Target sequence, the urease accessory protein UreD from Fibrobacter: MQSTLRIKTCLRNGMTEIEDAFYTSPYKVMHPFHNGKHSDIMMMAASAGLLGGDHFSLQLDFKEGCDVTFLSQSYEKVFNTDGKIASKDIDINVGADARVNYMPYPAIPFAGSNYQSNVRVQIHPSATFYYTDIFTCGRTGMGEFFAMEKFQSKSRFYVGEHLAFADHTLIDPKKFDYTKIGFWGNYTHNGMMFVYSPEKEKLIQLKEKVREMGKSFDGVIGTSFAEKGLTIRALAMRGETIWDFFQNIQG

Starting binder, a 91-residue minibinder: MKAKLRENLYLDVRIFPDEKDPNYIQLELTASDEETDSDDPPPLVNITLLVKKSKLKKIDELIDELVEKAKKAKNPDEIMFIFDEFFEKIQ

Co-folded model of the target and the binder:
Amino acid sequence: MQSTLRIKTCLRNGMTEIEDAFYTSPYKVMHPFHNGKHSDIMMMAASAGLLGGDHFSLQLDFKEGCDVTFLSQSYEKVFNTDGKIASKDIDINVGADARVNYMPYPAIPFAGSNYQSNVRVQIHPSATFYYTDIFTCGRTGMGEFFAMEKFQSKSRFYVGEHLAFADHTLIDPKKFDYTKIGFWGNYTHNGMMFVYSPEKEKLIQLKEKVREMGKSFDGVIGTSFAEKGLTIRALAMRGETIWDFFQNIQG
Amino acid sequence: MKAKLRENLYLDVRIFPDEKDPNYIQLELTASDEETDSDDPPPLVNITLLVKKSKLKKIDELIDELVEKAKKAKNPDEIMFIFDEFFEKIQ
């Protein structure tokens, strides 16, 4: 099955509005919630989750000057794919002087799921962008750990013409035991945040804030600078632990 | 450069010039479950960062320290701190 969500925003009368939206089942888009210039845009999926052979496409164009937090409503379940693949392609454009947070809820790969995610982000050098990606090792509340067939997540972040950061994570439980020291250990949830700001001082301040907040984090937090950005990585026992931490540090 | 960190865990550090600006490089860290000189099989984790070319001497000086510390790490937060320290020292 093929499903598409396409959103284009604009700055209109000092507020961020949806200029154009196209979506097919199961996607729905809530009316934006406005707080001054800032808007929260929530994506919904009127389905239980992703099935084998599903291909979902998100195209998000946050035009010049827009101030947006993009959210999802619930955890994204990936069911048993029965020898097939469920895939998602996400294309994000962040326009000049835009301020964007991309904050979806975590993905849950069920037993026997084979999932592929490809994310490409194009960021204008004058923009500010916060990207989050959280996923679980499975349905931990049901005693399910690393029972997926395969989980693959690729992301690439361009600032102007430069590749600022790329991440390719492959979880293949048939080939590797992720509970070993140096990978996940006993942790069950993995989170990543990539942050770009045109002002290097703001990235330095953010790294300091993350380090201080990380002292009380129930899990593991790490940070790294790139020439054009800051990366933040997390491991925890609960998805809300990571999601709440990222929500508290977003722009 | 390749190093064995543990049974079924290898680290490869690669450096490529940036196609758009000769003053930058792409620093690639790859963790894999097999020792190989090719891009096959796929890596477990592959991370690429944009870094100033002027940092090449620092990268060379710090790689052996990174590998030795990572071999001795006892838990995931030590690995994350070791990588964070490495990148911070480069910058």

The site centred on the target strand running from His162 to Leu170. The binder's fourth strand paired with it through backbone hydrogen bonds from Leu44, Asn46, Thr48 and Leu50. At one end lay the target's Lys175, Phe176 and Phe183, and at the other its His162 and Glu227, while the binder's second helix covered the surface around the target's Gly182 and Arg233. Throughout, residues numbered up to 91 belong to the binder, and higher numbers to the target.

All structures and effects on binding came from structure prediction, so they are plausible guesses rather than measurements. Each round mutated the baseline, meaning the best design up to that point.

Round 1 tried L44Y+L50Y+F87Y, and predicted affinity decreased sharply. In the baseline, Leu44 had rested against the target's Phe176 and Phe183, Leu50 had fitted among His162, Glu227 and Lys228, and Phe87 had only grazed Ser224 and Phe225. The variant could not be placed reliably on the target. Tyrosine may have been too bulky at position 50, but no mutation could be blamed individually.

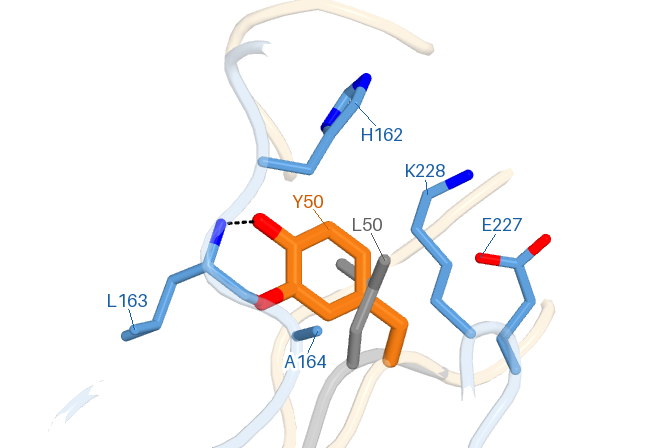
L50Y beside the target's His162, Glu227 and Lys228, with the old side chain in gray, the new one in orange and target residues in blue. The close-ups each come from a single predicted structure, whose polar contacts are dashed; the text follows the consensus of the predictions, so the two can differ.

In round 2, L50I+E88L was predicted to destabilize the complex greatly, and no dependable binding mode emerged. Leu50 had made backbone hydrogen bonds with the target's Ala164 and Glu227, and isoleucine, which branches closer to the backbone, may have fitted this spot poorly. E88L also removed a negative charge at the edge of the target's Lys207.

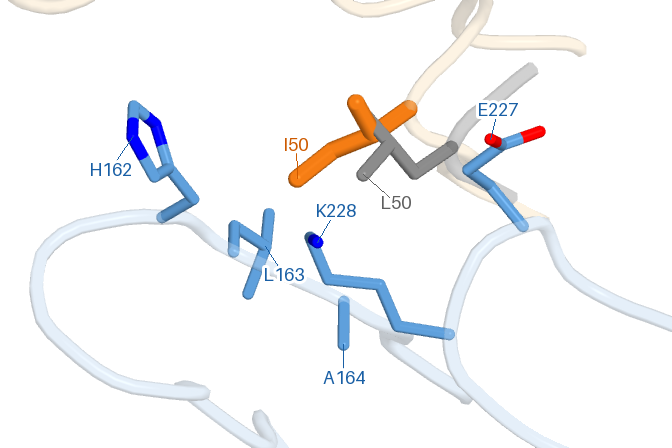
L50I with the target's His162, Ala164, Glu227 and Lys228.

With D33H+K52P+K74E in round 3, predicted affinity decreased. His33 gave up aspartate's salt bridge to the target's Lys175, stayed against Phe176 and hydrogen-bonded to Tyr178. Pro52 still touched Glu227, and position 74 had no lasting contact in either form. Proline lacks a backbone NH and may have strained the fourth strand, where Leu44 also lost contact with Phe176.

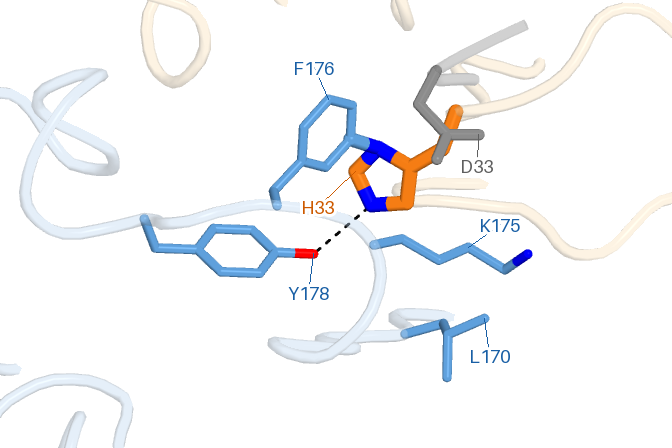
D33H near the target's Lys175, Phe176 and Tyr178.

Round 4, D18N+K74R+E88R, brought a large decrease in predicted affinity. Asp18 had hydrogen-bonded to the target's His162, and an arginine at 88 might have been repelled by Lys207. Without a trustworthy structure of the variant, the role of either change remained a guess.

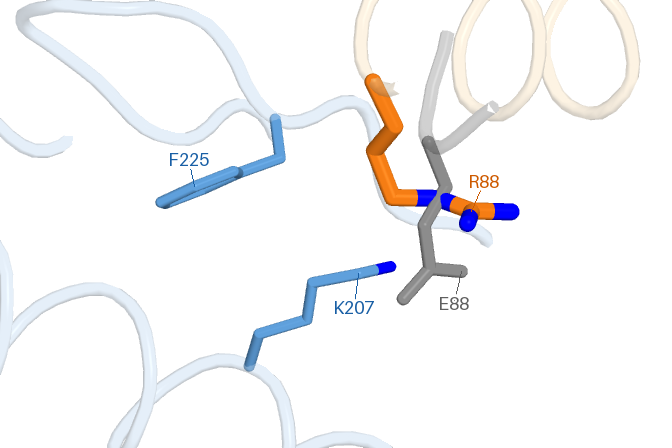
E88R with the target's Lys207 and Phe225.

Round 5 combined Q26L+L50I+Q91K, which was predicted to destabilize the complex severely. Gln26 had brushed the target's Leu163 and Gln91 had lain against Phe225, but the new contacts could not be determined. The mutation shared with round 2 cast suspicion on Ile50, though neither round isolated it.

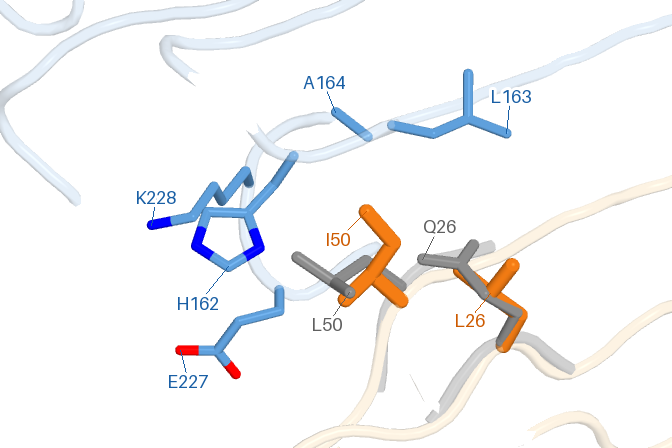
L50I and Q26L superimposed on the baseline pose, with the target's His162, Leu163 and Glu227.

Round 6 tested Y24K alone, and predicted affinity fell steeply. Tyr24, on the binder's third strand, had leaned on the target's His162 and Glu227, whereas the lysine variant found no convincing placement. Although lysine could in principle pair with glutamate, the broad aromatic surface apparently mattered more.

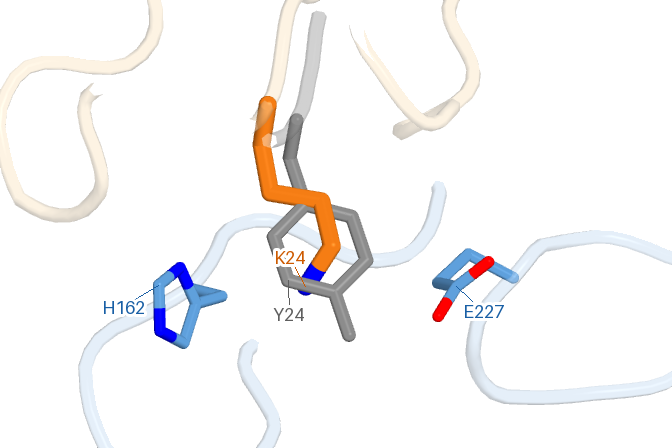
Y24K beside the target's His162 and Glu227.

In round 7, M80P+Q91D was predicted to destabilize the complex, and its geometry was left uncertain. Met80 had lain against the target's Arg233, and Gln91 against Phe225. A proline within the second helix would interrupt its hydrogen bonding, which offered a likely explanation.

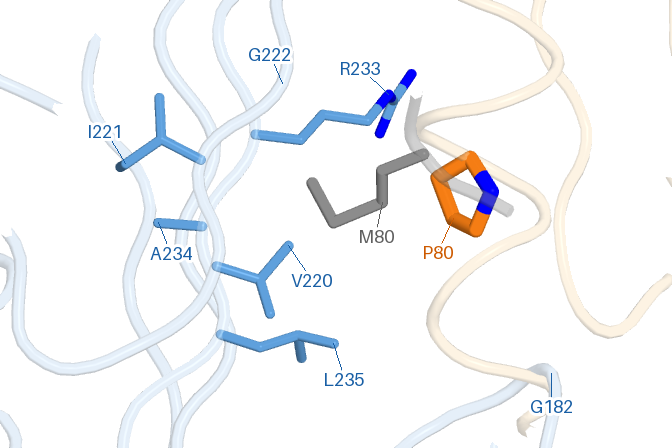
M80P overlaid on the baseline pose, with the target's Gly182, Arg233 and Leu235.

Round 8 introduced D77F+M80Y, and predicted affinity decreased greatly. Asp77 had made no persistent contact, while Met80 had met the target's Arg233. Two aromatic rings on neighbouring helical turns may have crowded the interface, but there was no reliable structure to confirm it. The starting design remained the baseline.

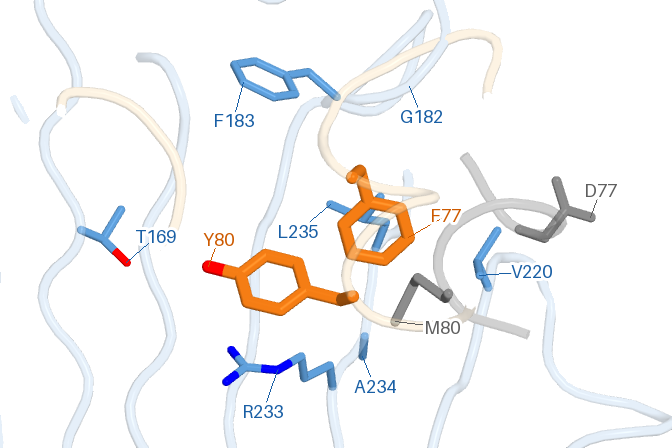
D77F and M80Y overlaid on the baseline pose, with the target's Phe183, Arg233 and Leu235.

Round 9 tried L9V+D33F+L44Y, and predicted affinity increased. Phe33 gave up the salt bridge to the target's Lys175 and nestled against both Phe176 and Phe183. Tyr44 left those rings, which leucine had covered, for His168 and Leu170, keeping its backbone bond. Val9 stayed off the interface. Elsewhere, Gln26, Glu34 and Pro41 gained contacts, while Gln91 lost Phe225.

L44Y had also appeared in round 1, so context mattered: Phe33 plausibly filled the hydrophobic patch that residue 44 vacated. All three mutations entered the baseline.

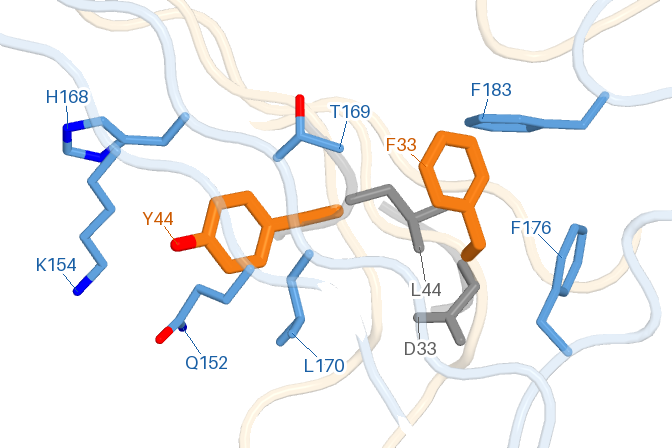
L44Y and D33F with the target's His168, Leu170, Phe176 and Phe183.

In round 10, N46E+D77G was predicted to stabilize the complex greatly. Glu46 kept the strand pairing with the target's His168 and added a hydrogen bond where asparagine's side chain had simply rested. In the baseline, Asp77 had by now engaged Trp184, Asn190 and Leu235; glycine shed those contacts but retained a backbone bond to Phe183. Asn75 reached Gly185 and Phe81 reached Ile221 and Ala234, suggesting that the helix seated more closely. Both mutations were carried forward, their separate contributions unknown.

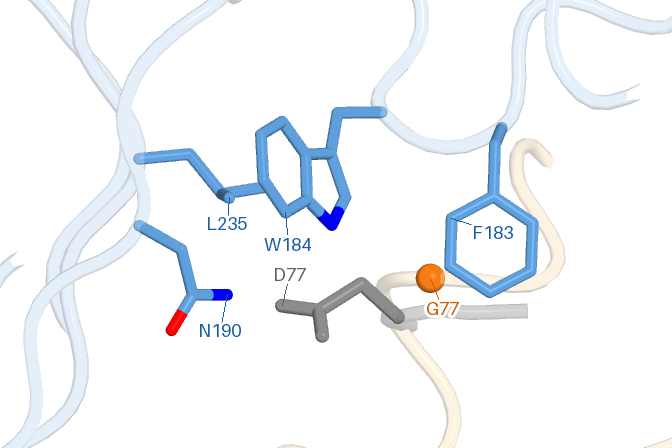
D77G with the target's Phe183, Trp184, Asn190 and Leu235.

K20Q+D40W+P43L, in round 11, sharply decreased predicted affinity. Gln20 preserved the contact with the target's Glu161, but Trp40 exchanged a salt bridge to Lys175 for packing against Lys154 and His168. Leu43 lost proline's hold on Asp172 and Lys175. The extra Glu46 hydrogen bond to His168 also disappeared, perhaps disturbed by the nearby tryptophan.

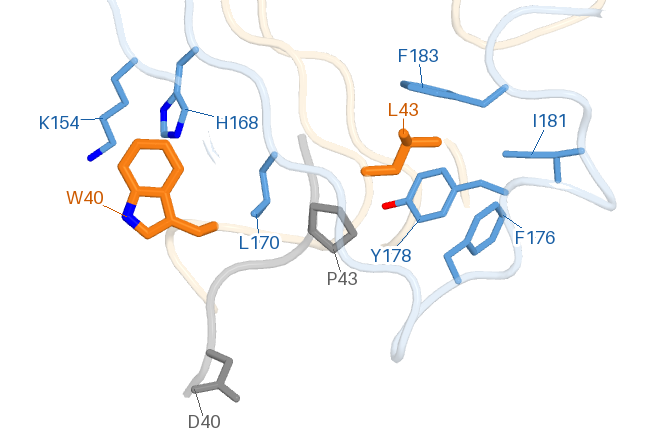
P43L and D40W with the target's Lys154, His168 and Leu170.

Round 12 tested D40T+Y44D+N75D, which was predicted to be strongly destabilizing. Thr40 lost the bridge to the target's Lys175. Asp44 kept its backbone bond but no longer covered His168 and Leu170, and Asp75 only skimmed the loop where asparagine had contacted Phe183, Trp184 and Gly185. Glu46 again lost its extra hydrogen bond. Strand pairing apparently needed support from the surrounding side chains.

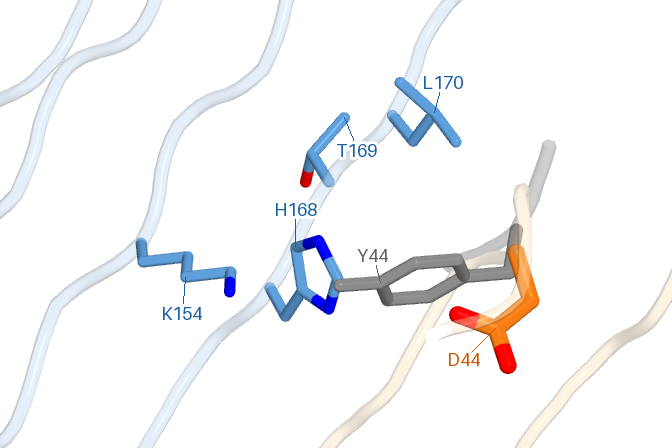
Y44D beside the target's Lys154, His168 and Leu170.

Round 13 made the single mutation L49Q, and predicted affinity increased. Glutamine touched the target's Phe165 and Ala226 just as leucine had, so its own contacts did not explain the gain. The effect may have been indirect: Gln26 gained a hydrogen bond to the Leu163 backbone and Ile47 met Asp167, although Asp84 lost its bond to Thr231 and its packing against Arg233. This variant became the baseline.

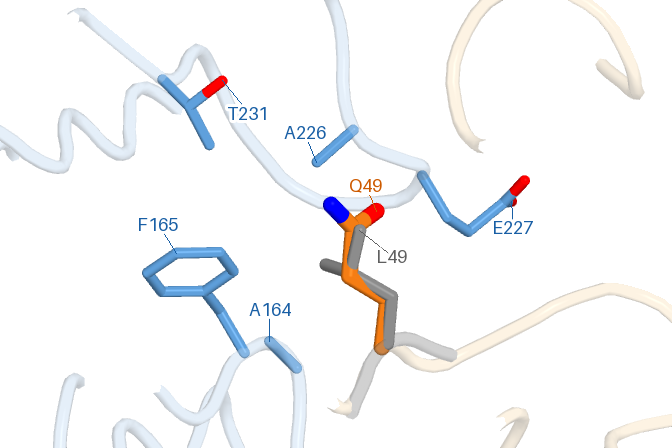
L49Q with the target's Phe165, Ala226 and Thr231.

In round 14, Y44F+E46W left predicted affinity essentially unchanged. Phe44 shifted from the target's His168 and Leu170 towards Phe183, and Trp46 replaced the extra hydrogen bond to His168 with packing. Both kept their backbone bonds. New Phe33 contacts with Tyr178 and Ile181 may have offset the loosening of Pro41 and Pro43 from Lys175. The baseline was retained.

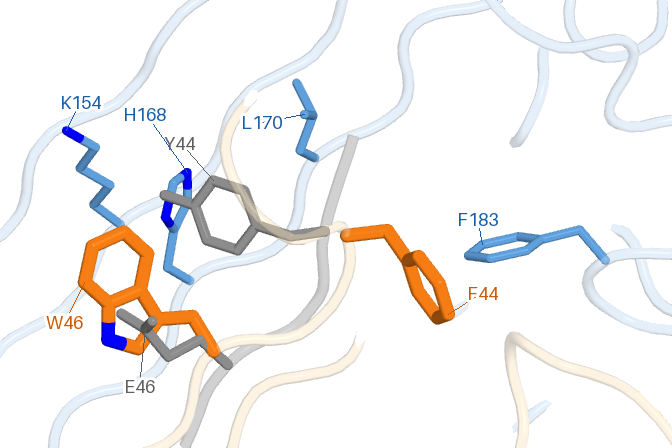
Y44F and E46W with the target's His168, Leu170 and Phe183.

Round 15, P42F+D84N+Q91T, was predicted to destabilize the complex. Phe42 spread over the target's Leu170, Asp172 and Lys175, while Pro41 and Pro43 lost their contacts there. Asn84 traded the salt bridge with Arg233 for contact with Ser224. Thr91 kept a hydrogen bond to the Phe225 backbone but no longer packed against that residue. The missing charge pair was one plausible cause.

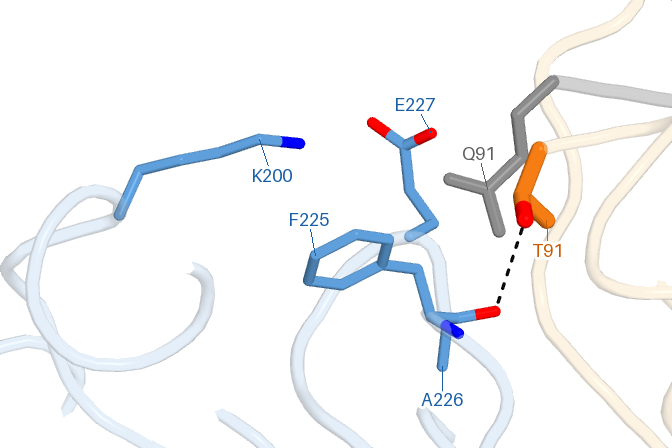
Q91T near the target's Phe225 and Ala226.

With Q49Y+M80F+F87Q in round 16, predicted affinity stayed about level. Phe80 extended from the target's Arg233 to Asn190 and Leu235, and Gln87 hydrogen-bonded to the Phe225 backbone. However, Tyr49 kept Phe165 but lost Ala226, and Leu50 lost its backbone pairing with Ala164. Gains and losses seemingly cancelled, and the mutations were not kept.

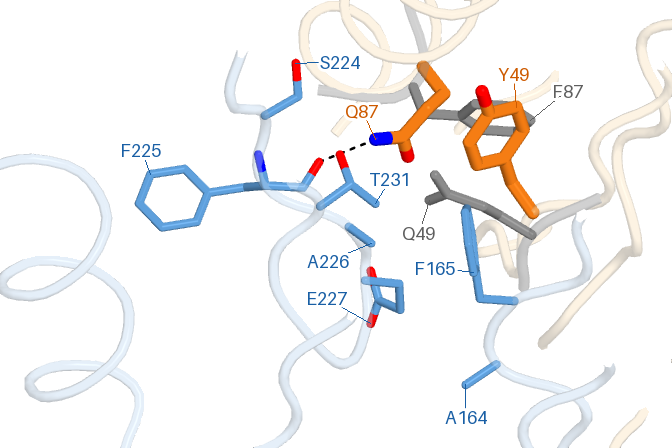
Q49Y and F87Q with the target's Ala164, Phe165, Phe225 and Ala226.

The best design was therefore that of round 13, carrying L9V+D33F+L44Y+N46E+L49Q+D77G. Its interface was modelled with confidence, and its predicted affinity was far above that of the start.

Final sequence: MKAKLRENVYLDVRIFPDEKDPNYIQLELTASFEETDSDDPPPYVEITQLVKKSKLKKIDELIDELVEKAKKAKNPGEIMFIFDEFFEKIQ

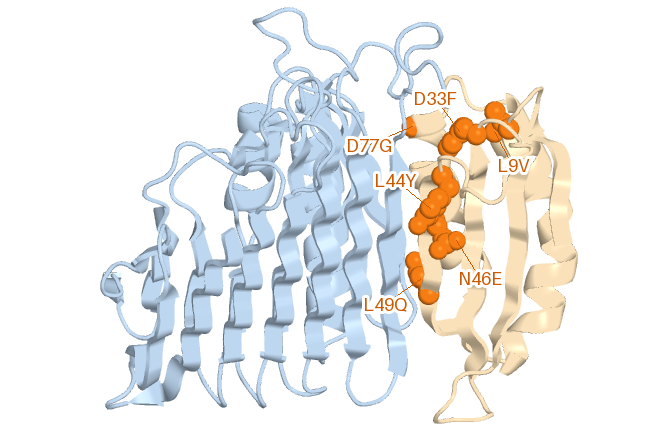
The whole final complex, with the target in pale blue, the binder in pale orange and side chains that differ from the start as orange spheres.

The predictions favored a binder strand paired with the target from Ala164 to Leu170, through positions 44, 46, 48 and 50. Along it, they favored an aromatic ring at 44, glutamate at 46 to engage His168 (tryptophan was tolerated alongside Phe44), glutamine over leucine at 49, and leucine at 50. Flanking it, the best design placed Tyr24 against the target's Glu227, Phe33 against Phe176 and Phe183, and Asp40 and Pro43 against Lys175. Its helical side used Asn75 and a small Gly77 at the Phe183 loop, hydrophobic Met80 and Phe81 around Arg233, and acidic Asp84 and Glu88 opposite Arg233 and Lys207.

The predictions disfavored lysine at 24, along with variants that replaced Leu50, put proline into the pairing strand or at 80, placed large rings at both 77 and 80, or removed the acids at 40, 84 or 88. Only the preferences at 24 and 49 rested on single mutations; the rest were inferred from combined changes and modelled contacts.